User: The target is a DUF2293 domain-containing protein: MRRYTGRRRAIARALTALLPMAPYADMEAIRADAGAAHLKTLPPSIAVWLATVAHVRHAHTGYEQLLAEGYDRDAARFFVIDEINAVLTRWRATRLLDPDDDEI

The starting minibinder is: SRKRRKARSIAAQLAILLNLAIQKKLRGEATDEEAEFIVRMVNRFVRLMIRHGLFEFVDDAREILRLAQELVKDNPELKERVEEIIRYFEENTQ

Predicted complex (target, then binder):
Amino acid sequence: MRRYTGRRRAIARALTALLPMAPYADMEAIRADAGAAHLKTLPPSIAVWLATVAHVRHAHTGYEQLLAEGYDRDAARFFVIDEINAVLTRWRATRLLDPDDDEI
Amino acid sequence: SRKRRKARSIAAQLAILLNLAIQKKLRGEATDEEAEFIVRMVNRFVRLMIRHGLFEFVDDAREILRLAQELVKDNPELKERVEEIIRYFEENTQ
């Protein structure tokens, strides 16, 4: 079966379209995360977006520090939205989080 | 609702965090980057409160805005942004 080959291509295509200027190491991490089992039922573009946001949050913001200081996950995610968008902007991402509309 | 309960939890944590963070910065040196981050978080707190009708935080928001004005009093760009937040707050709470 070549199911994973077609999906891997779609993930790679969506990732390049989303993040044209992201560093190679970040691109590889996001690509691997987007292929994770818990995301396999989602359209590739959505899986890539969710993996991108999660990767940037954990790797490029103060999110883990906020959790260590005792803020819960929902508050910590809310606090770092601007940091995520700053990274995405530097990477020329074609999509940003909307601070007023994205998941609270 | 689930969304409103989550917003209330976030707003409660923000009310405490912003009050303490601004007071700390007022007692010490705040860089322009730190002040700008605080102004962005104040804006998001006020908008979260108003969008979800969390008017139990009105007094907290008023005090946070007063502290933010003091923090940015010598930065014209940030001062204007805080004034915009205050106008939005006043238009939507009284």
């Amino acid at each position: 079966m070549r199911r994973y080959t077609g999906r891997r291509r779609a993930i790679a295509r969506a990732l390049t379209a989303l993040l044209p200027m992201a560093p190679y190491a970040d691109m590889e991490a996001i690509r691997a995360d987007a292929g994770a089992a818990h995301l396999k039922t989602l359209p590739p573009s959505i899986a890539v977006w969710l993996a991108t946001v999660a990767h940037v949050r954990h790797a490029h913001t103060g999110y883990e520090q906020l959790l260590a200081e005792g803020y819960d996950r929902d508050a910590a995610r809310f606090f770092v939205i601007d940091e995520i968008n700053a990274v995405l902007t530097r990477w020329r991402a074609t999509r940003l989080l909307d601070p007023d509309d994205d998941e609270i | 609702s689930r969304k409103r309960r989550k917003a209330r939890s976030i707003a409660a944590q923000l009310a405490i965090l912003l009050n303490l963070a601004i007071q700390k910065k007022l007692r010490g040196e705040a860089t322009d980057e730190e002040a700008e981050f605080i102004v962005r978080m104040v804006n998001r707190f006020v908008r979260l409160m108003i969008r979800h009708g969390l008017f139990e935080f009105v007094d907290d928001a008023r005090e946070i805005l007063r502290l933010a004005q003091e923090l940015v009093k010598d930065n014209p760009e940030l001062k204007e942004r805080v004034e915009e937040i205050i106008r939005y707050f006043e238009e939507n709470t009284q």

Reply: All structures and binding outcomes here are computed predictions, not measurements.

User: Binder Q13 hydrogen-bonds to target D72 and touches A75, L17 rests on target Y71 and F79, and F37 grazes F79. What happens to binding in the Q13N/L17V/F37V candidate?

Reply: It likely goes down. The model cannot place this binder reliably, so its contacts are unknown. All three side chains shrink and may lose their reach, but none can be blamed alone.

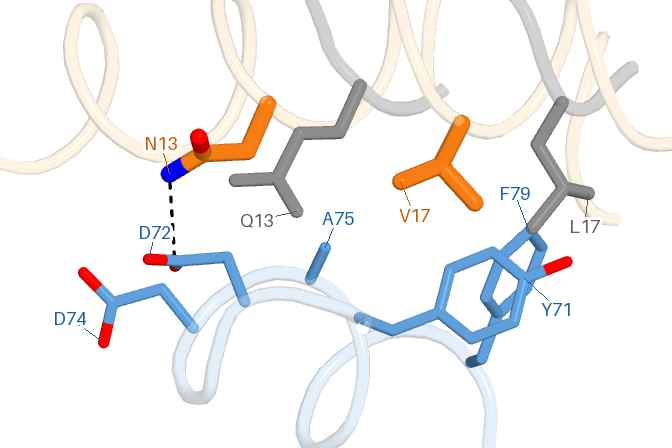
Q13N/L17V near target Y71, D72 and F79, with old side chains gray, new ones orange and target residues blue. These views use one predicted model apiece and draw its polar contacts as dashes; the text goes by what most predictions agree on, which may be fewer bonds.

User: R44, on the binder's second helix, forms a salt bridge with target D82, hydrogen-bonds to the F78 backbone and lies against F78 and I81. Claim: R44Y binds better than the start. Agree or disagree?

Reply: Disagree; it is predicted to bind worse, with no dependable pose. Tyrosine lacks arginine's charge and flexibility, which probably suit this mix of acidic and nonpolar groups.

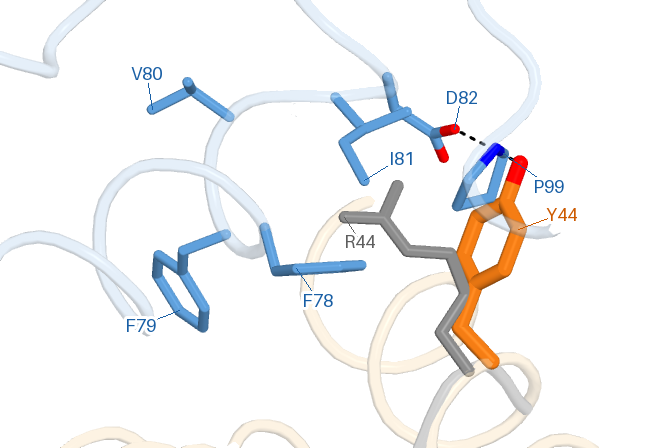
R44Y beside target F78, I81 and D82.

User: I10, on the binder's first helix, sits against target D74 and F78. Does I10S/R44E reduce affinity?

Reply: Yes, predicted affinity decreases, and the binder's placement is uncertain. Serine offers less nonpolar surface, and glutamate may repel target D82; either could hurt.

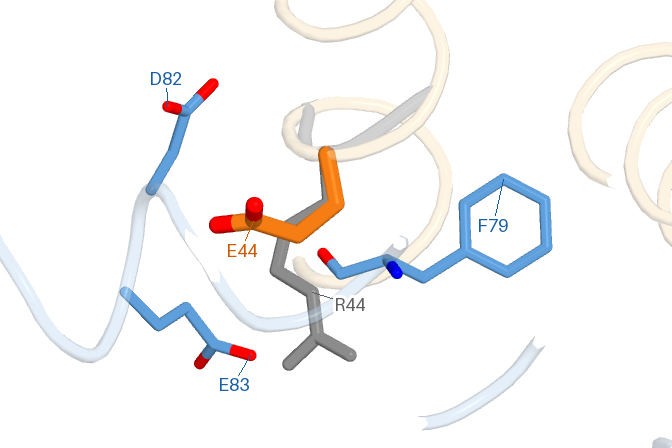
R44E near target F79, D82 and E83, with the old binder overlaid on the new pose.

User: Binder K6 pairs with target D74 and hydrogen-bonds to the I104 backbone, while binder L48 leans on target F78. Say whether K6T/L48V raises binding.

Reply: It doesn't; it lowers predicted binding, and no clear pose emerges. Threonine cannot keep the salt bridge, and valine may fall short of the ring. Both also tend to suit helices less well.

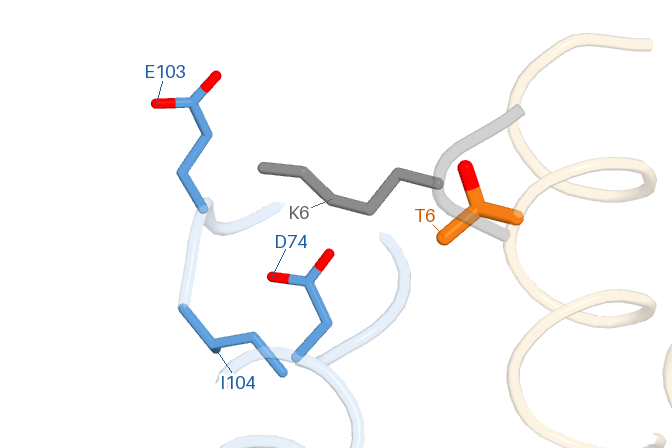
K6T with target D74, E103 and I104.

User: Binder R2 has no stable target contact, F37 skims target F79, and R44 pairs with target D82. What would you expect R2Y/F37V/R44M to do to binding, if anything?

Reply: Probably weaken it. The modelled pose is too uncertain to read. Methionine keeps a long, flexible chain at position 44 but loses the charge, a plausible cost that cannot be separated from the other mutations.

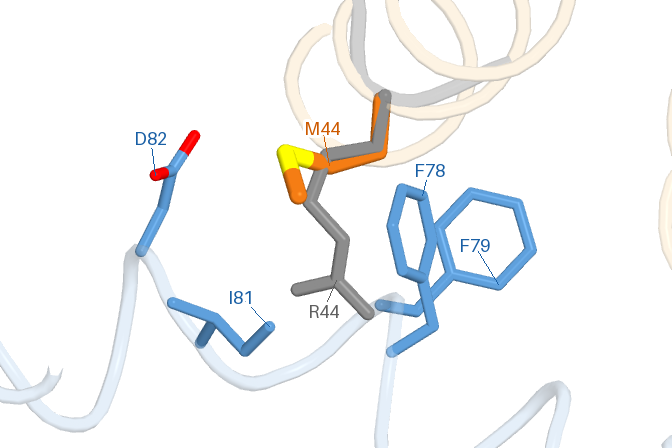
R44M near target F78, I81 and D82, with the old binder superimposed on the new pose.

User: Binder S9 brushes target D72, and both R40 and R44 form salt bridges with target D82. What happens to binding with S9Y/R40H/R44I?

Reply: It likely drops, again without a trustworthy pose. Removing both arginines may leave D82 without a charged partner. The starting design remains the current lead.

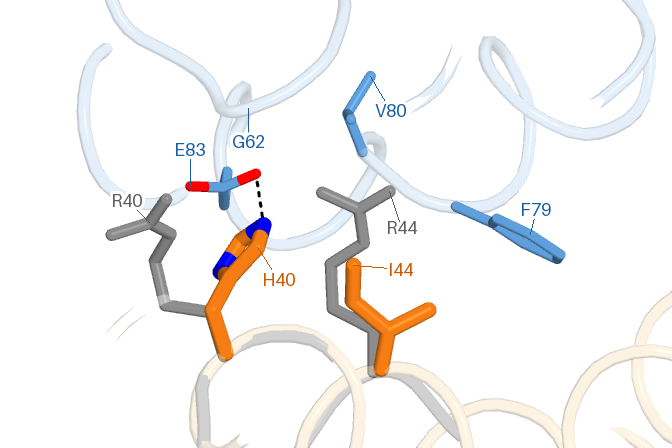
R40H/R44I near target F79, V80 and E83, with the old binder overlaid on the new pose.

User: Binder L17 contacts target Y71 and F79, and R40 pairs with target D82. Claim: L17Y/R40K binds better than the current lead. Agree or disagree?

Reply: Agree, it is predicted to bind far better and becomes the current lead. Y17 meets the same two rings, K40 only grazes D82, and binder Q13 gains contact with target Y71. Binder K6 and R44 lose their hydrogen bonds to the target backbone, and R44 leaves target I81. Tyrosine's broad ring may suit the aromatic patch, though neither mutation is tested alone.

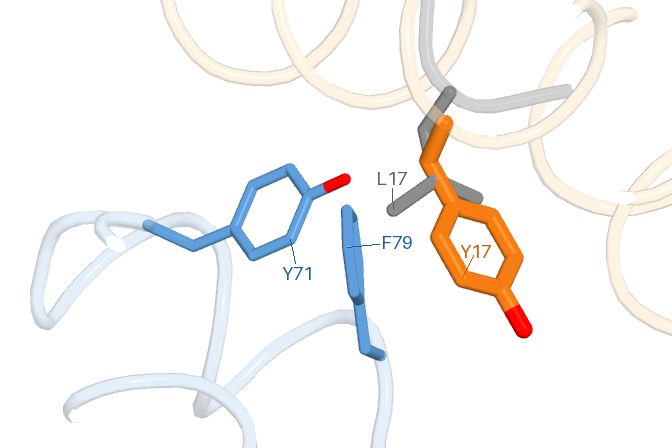
L17Y with target Y71 and F79.

User: Binder K3 now forms a salt bridge with target D102, while Y17 meets those rings and K40 skims target D82. Does K3R/Y17L/K40H reduce affinity?

Reply: Yes, computed affinity falls. R3 pairs with target D102 and E103, L17 touches both rings, and H40 hydrogen-bonds to D82. Other hydrogen bonds form too, but binder K6 loses its salt bridge to target D74, and binder M41 leaves target F79. Those losses, or the missing tyrosine, may outweigh the added polar contacts.

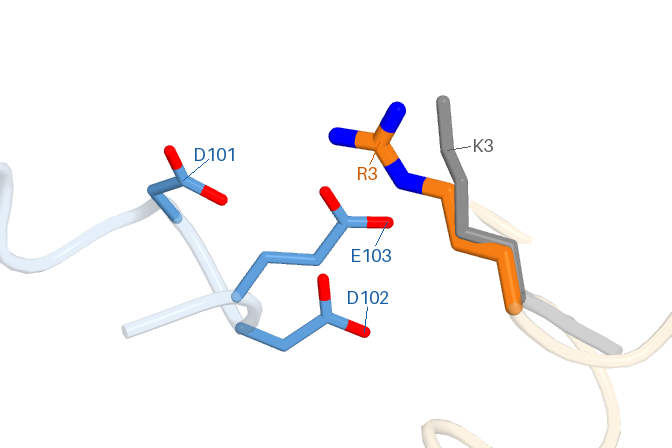
K3R beside target D101, D102 and E103.

User: Say whether K3A alone, removing the lysine that pairs with target D102, raises binding.

Reply: It doesn't; modelled binding weakens. A3 only brushes target I104. Despite some new contacts elsewhere, the K6 salt bridge and I10 packing with target D74 disappear, as does binder L14's contact with target F78. The lysine may help position the first helix beside the target's acidic tail.

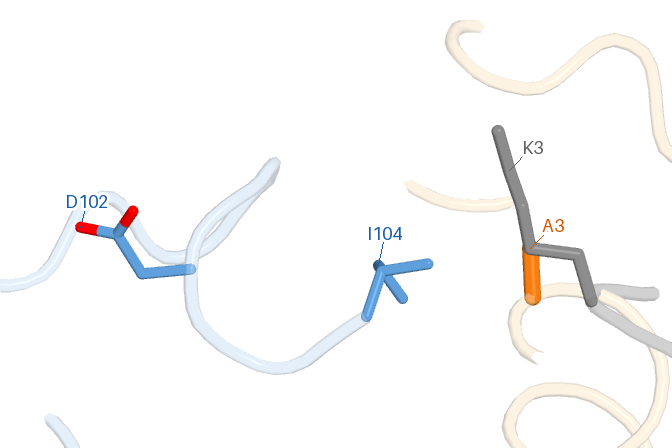
K3A with target D102 and I104.

User: H52, on the binder's second helix, hardly reaches target D102. What would you expect H52F to do to binding?

Reply: Probably nothing. F52 settles against target I104, a reasonable nonpolar pairing, but predicted binding is about equal. A contact with the end of the target chain may be worth little. The current lead keeps H52.

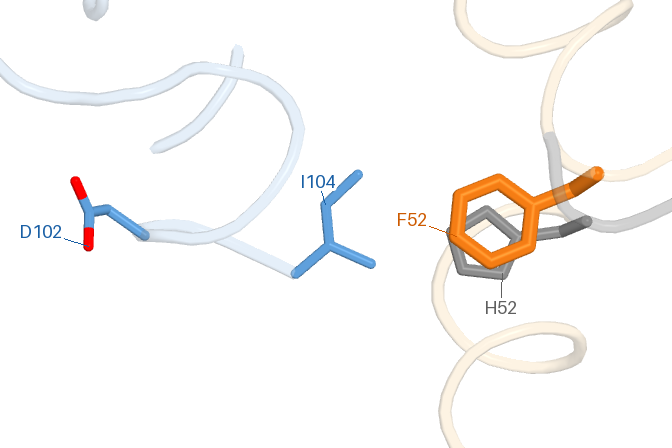
H52F with target D102 and I104.

User: L14, on the binder's first helix, lies against target F78 and F79. What happens to binding with L14G?

Reply: It likely goes up, making this the current lead. G14 only grazes target Y71 and F79, but binder I10, Y17 and F37 gain contacts with target F79, G70 and L66, respectively. Y17 leaves F79, and binder R44 loses its salt bridge to target D82. Glycine usually destabilizes a helix, yet removing the side chain here may let its neighbors fit more closely.

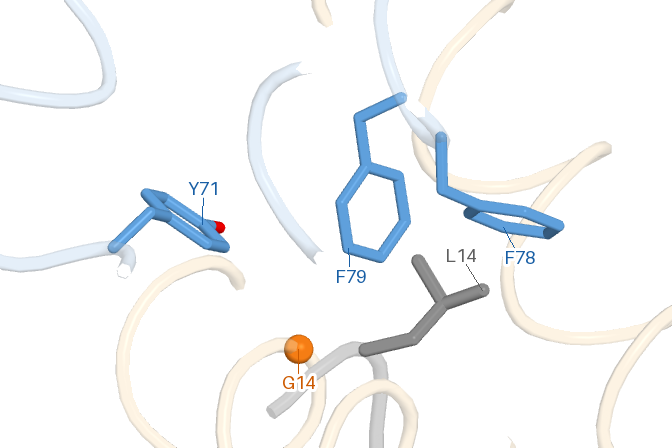
L14G near target Y71, F78 and F79.

User: Binder A21 has no lasting target contact, K40 skims target D82 and E83, and H52 skims target D102. Claim: A21S/K40N/H52F binds better than the current lead. Agree or disagree?

Reply: Agree, predicted binding improves, and all three mutations carry forward. S21 lightly touches target E69, N40 grazes D82, and F52 rests on target I104. Since H52F alone is neutral in an earlier background, these modest contacts do not clearly explain the gain.

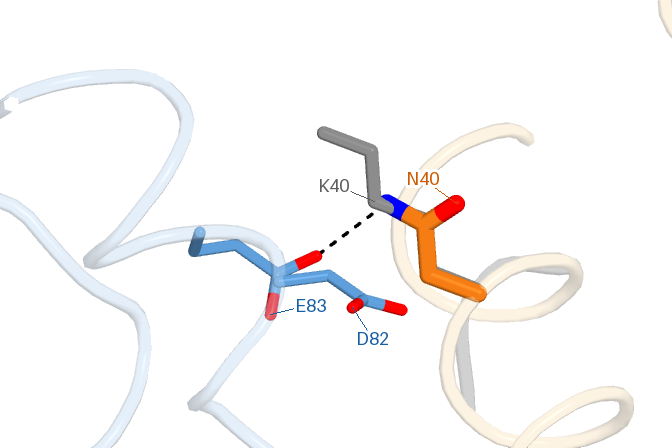
K40N beside target D82 and E83.

User: Binder Q13 hydrogen-bonds to target D72 and touches Y71 and A75. L18 grazes target Y71, and F37 now nestles among target G62, L66, V80 and E83. Does Q13E/L18T/F37Y reduce affinity?

Reply: Yes, predicted affinity falls sharply. E13 keeps the backbone hydrogen bond but puts a negative charge beside acidic D72. T18 still grazes Y71, while Y37 retains only E83. Charge repulsion and a hydroxyl poorly suited to a largely nonpolar patch are both plausible causes.

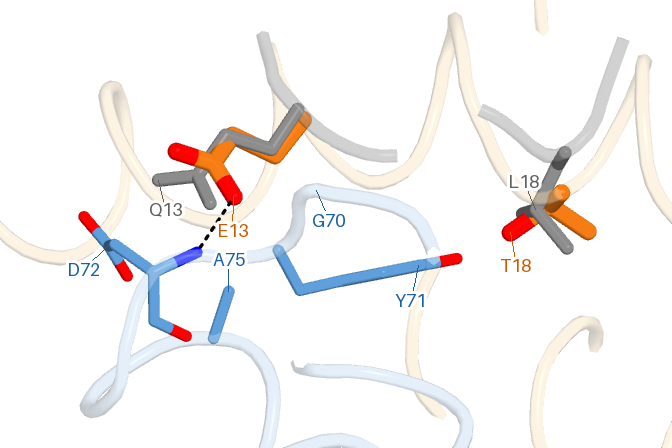
Q13E/L18T near target Y71, D72 and A75.

User: Binder F37 occupies that patch, L48 touches target F78, and F52 touches target I104. Say whether F37R/L48Y/F52H raises binding.

Reply: It doesn't; it greatly lowers predicted binding, and the pose shifts. R37 and H52 have no steady partners, though Y48 still meets F78. Binder Y17 trades target G70 for L66, and R44 loses a hydrogen bond to the target P99 backbone. Charged arginine probably fits the patch poorly, but the other mutations may contribute.

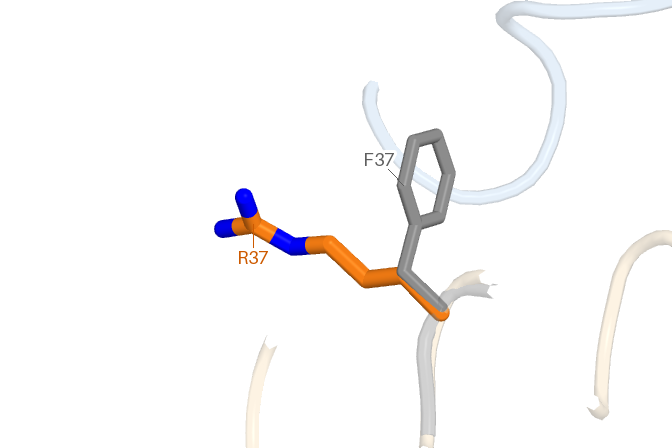
F37R with the old binder overlaid on the new pose and no target residue close enough to draw.

User: Binder I10 contacts target D74, A75, F78 and F79, and Y17 covers target G70 and Y71. What would you expect I10M/Y17I to do to binding?

Reply: Probably weaken it. M10 keeps its partners except F79, I17 keeps both, and binder Q13 slips off target A75. Isoleucine's branched shape may fit position 10 better, and a flat ring position 17, but their effects are not separated.

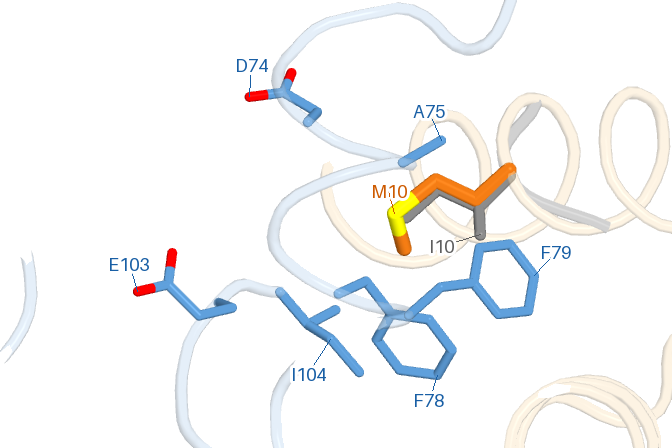
I10M among target D74, A75, F78 and F79.

User: Binder I10 has those same four partners, L18 skims target Y71, and L48 leans on target F78. What happens to binding with I10V/L18F/L48Y?

Reply: It likely goes down a long way. V10 loses target D74, F18 lies against target Y71 and F79, and Y48 stays on F78. Binder R44 and F52 lose packing with target F79 and I104, respectively, and binder R51 loses a salt bridge to target D101. The larger rings may push the second helix out of its fit. Both candidates with L48Y fare far worse in the predictions, though neither isolates it.

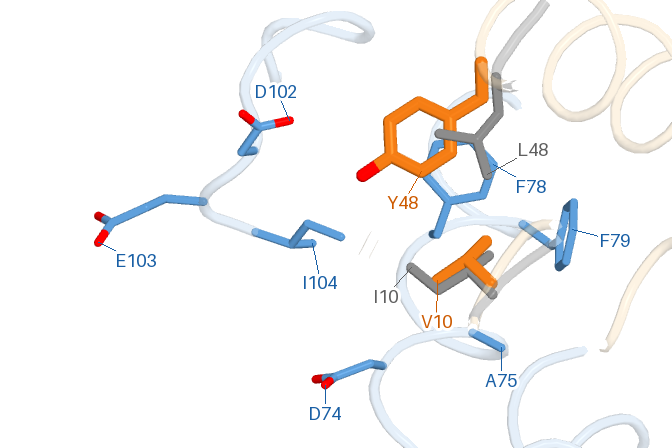
I10V/L48Y near target D74, F78, F79 and I104.

User: Which design is best overall, and what does this target want from a binder?

Reply: The best candidate carries L14G/L17Y/A21S/R40N/H52F and is predicted to bind far better than the start, with a confidently modelled interface. Its sequence is: SRKRRKARSIAAQGAIYLNLSIQKKLRGEATDEEAEFIVNMVNRFVRLMIRFGLFEFVDDAREILRLAQELVKDNPELKERVEEIIRYFEENTQ

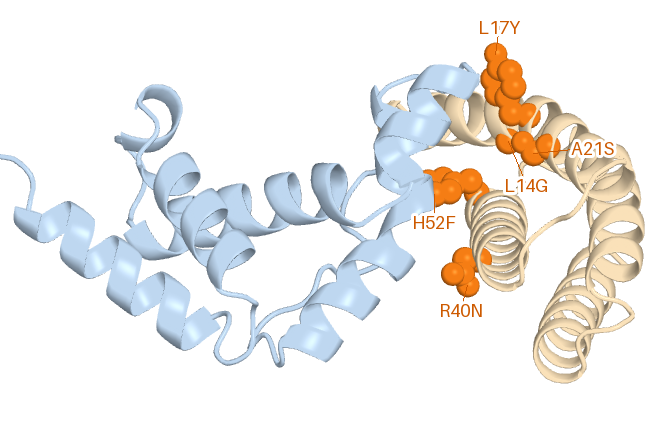
The final complex, with the target pale blue, the binder pale orange and side chains that differ from the start as orange spheres.

The predictions favor close nonpolar packing around target Y71, F78 and F79, bordered by polar and positive partners for the target's acidic residues.

On the binder's first helix, that means isoleucine at 10 against both phenylalanines, a neutral hydrogen-bonding glutamine at 13 for target D72, glycine at 14 to leave room, and tyrosine at 17 over target G70 and Y71. Binder K6 pairs with target D74, and lysine is preferred to alanine at 3.

On the second helix, they favor nonpolar F37 against target L66 and V80, with binder M41, F45 and L48 covering target F78 and F79. Binder R44 hydrogen-bonds to the target F78 and P99 backbones, so its value probably extends beyond its original salt bridge. Binder R51 pairs with target D101, and F52 meets target I104.

They disfavor tyrosine at 44 and, less certainly because the mutations come in groups, the other R44 replacements tried, an acid at 13, polar or charged groups at 37, extra bulk at 48, and replacing I10 or Y17.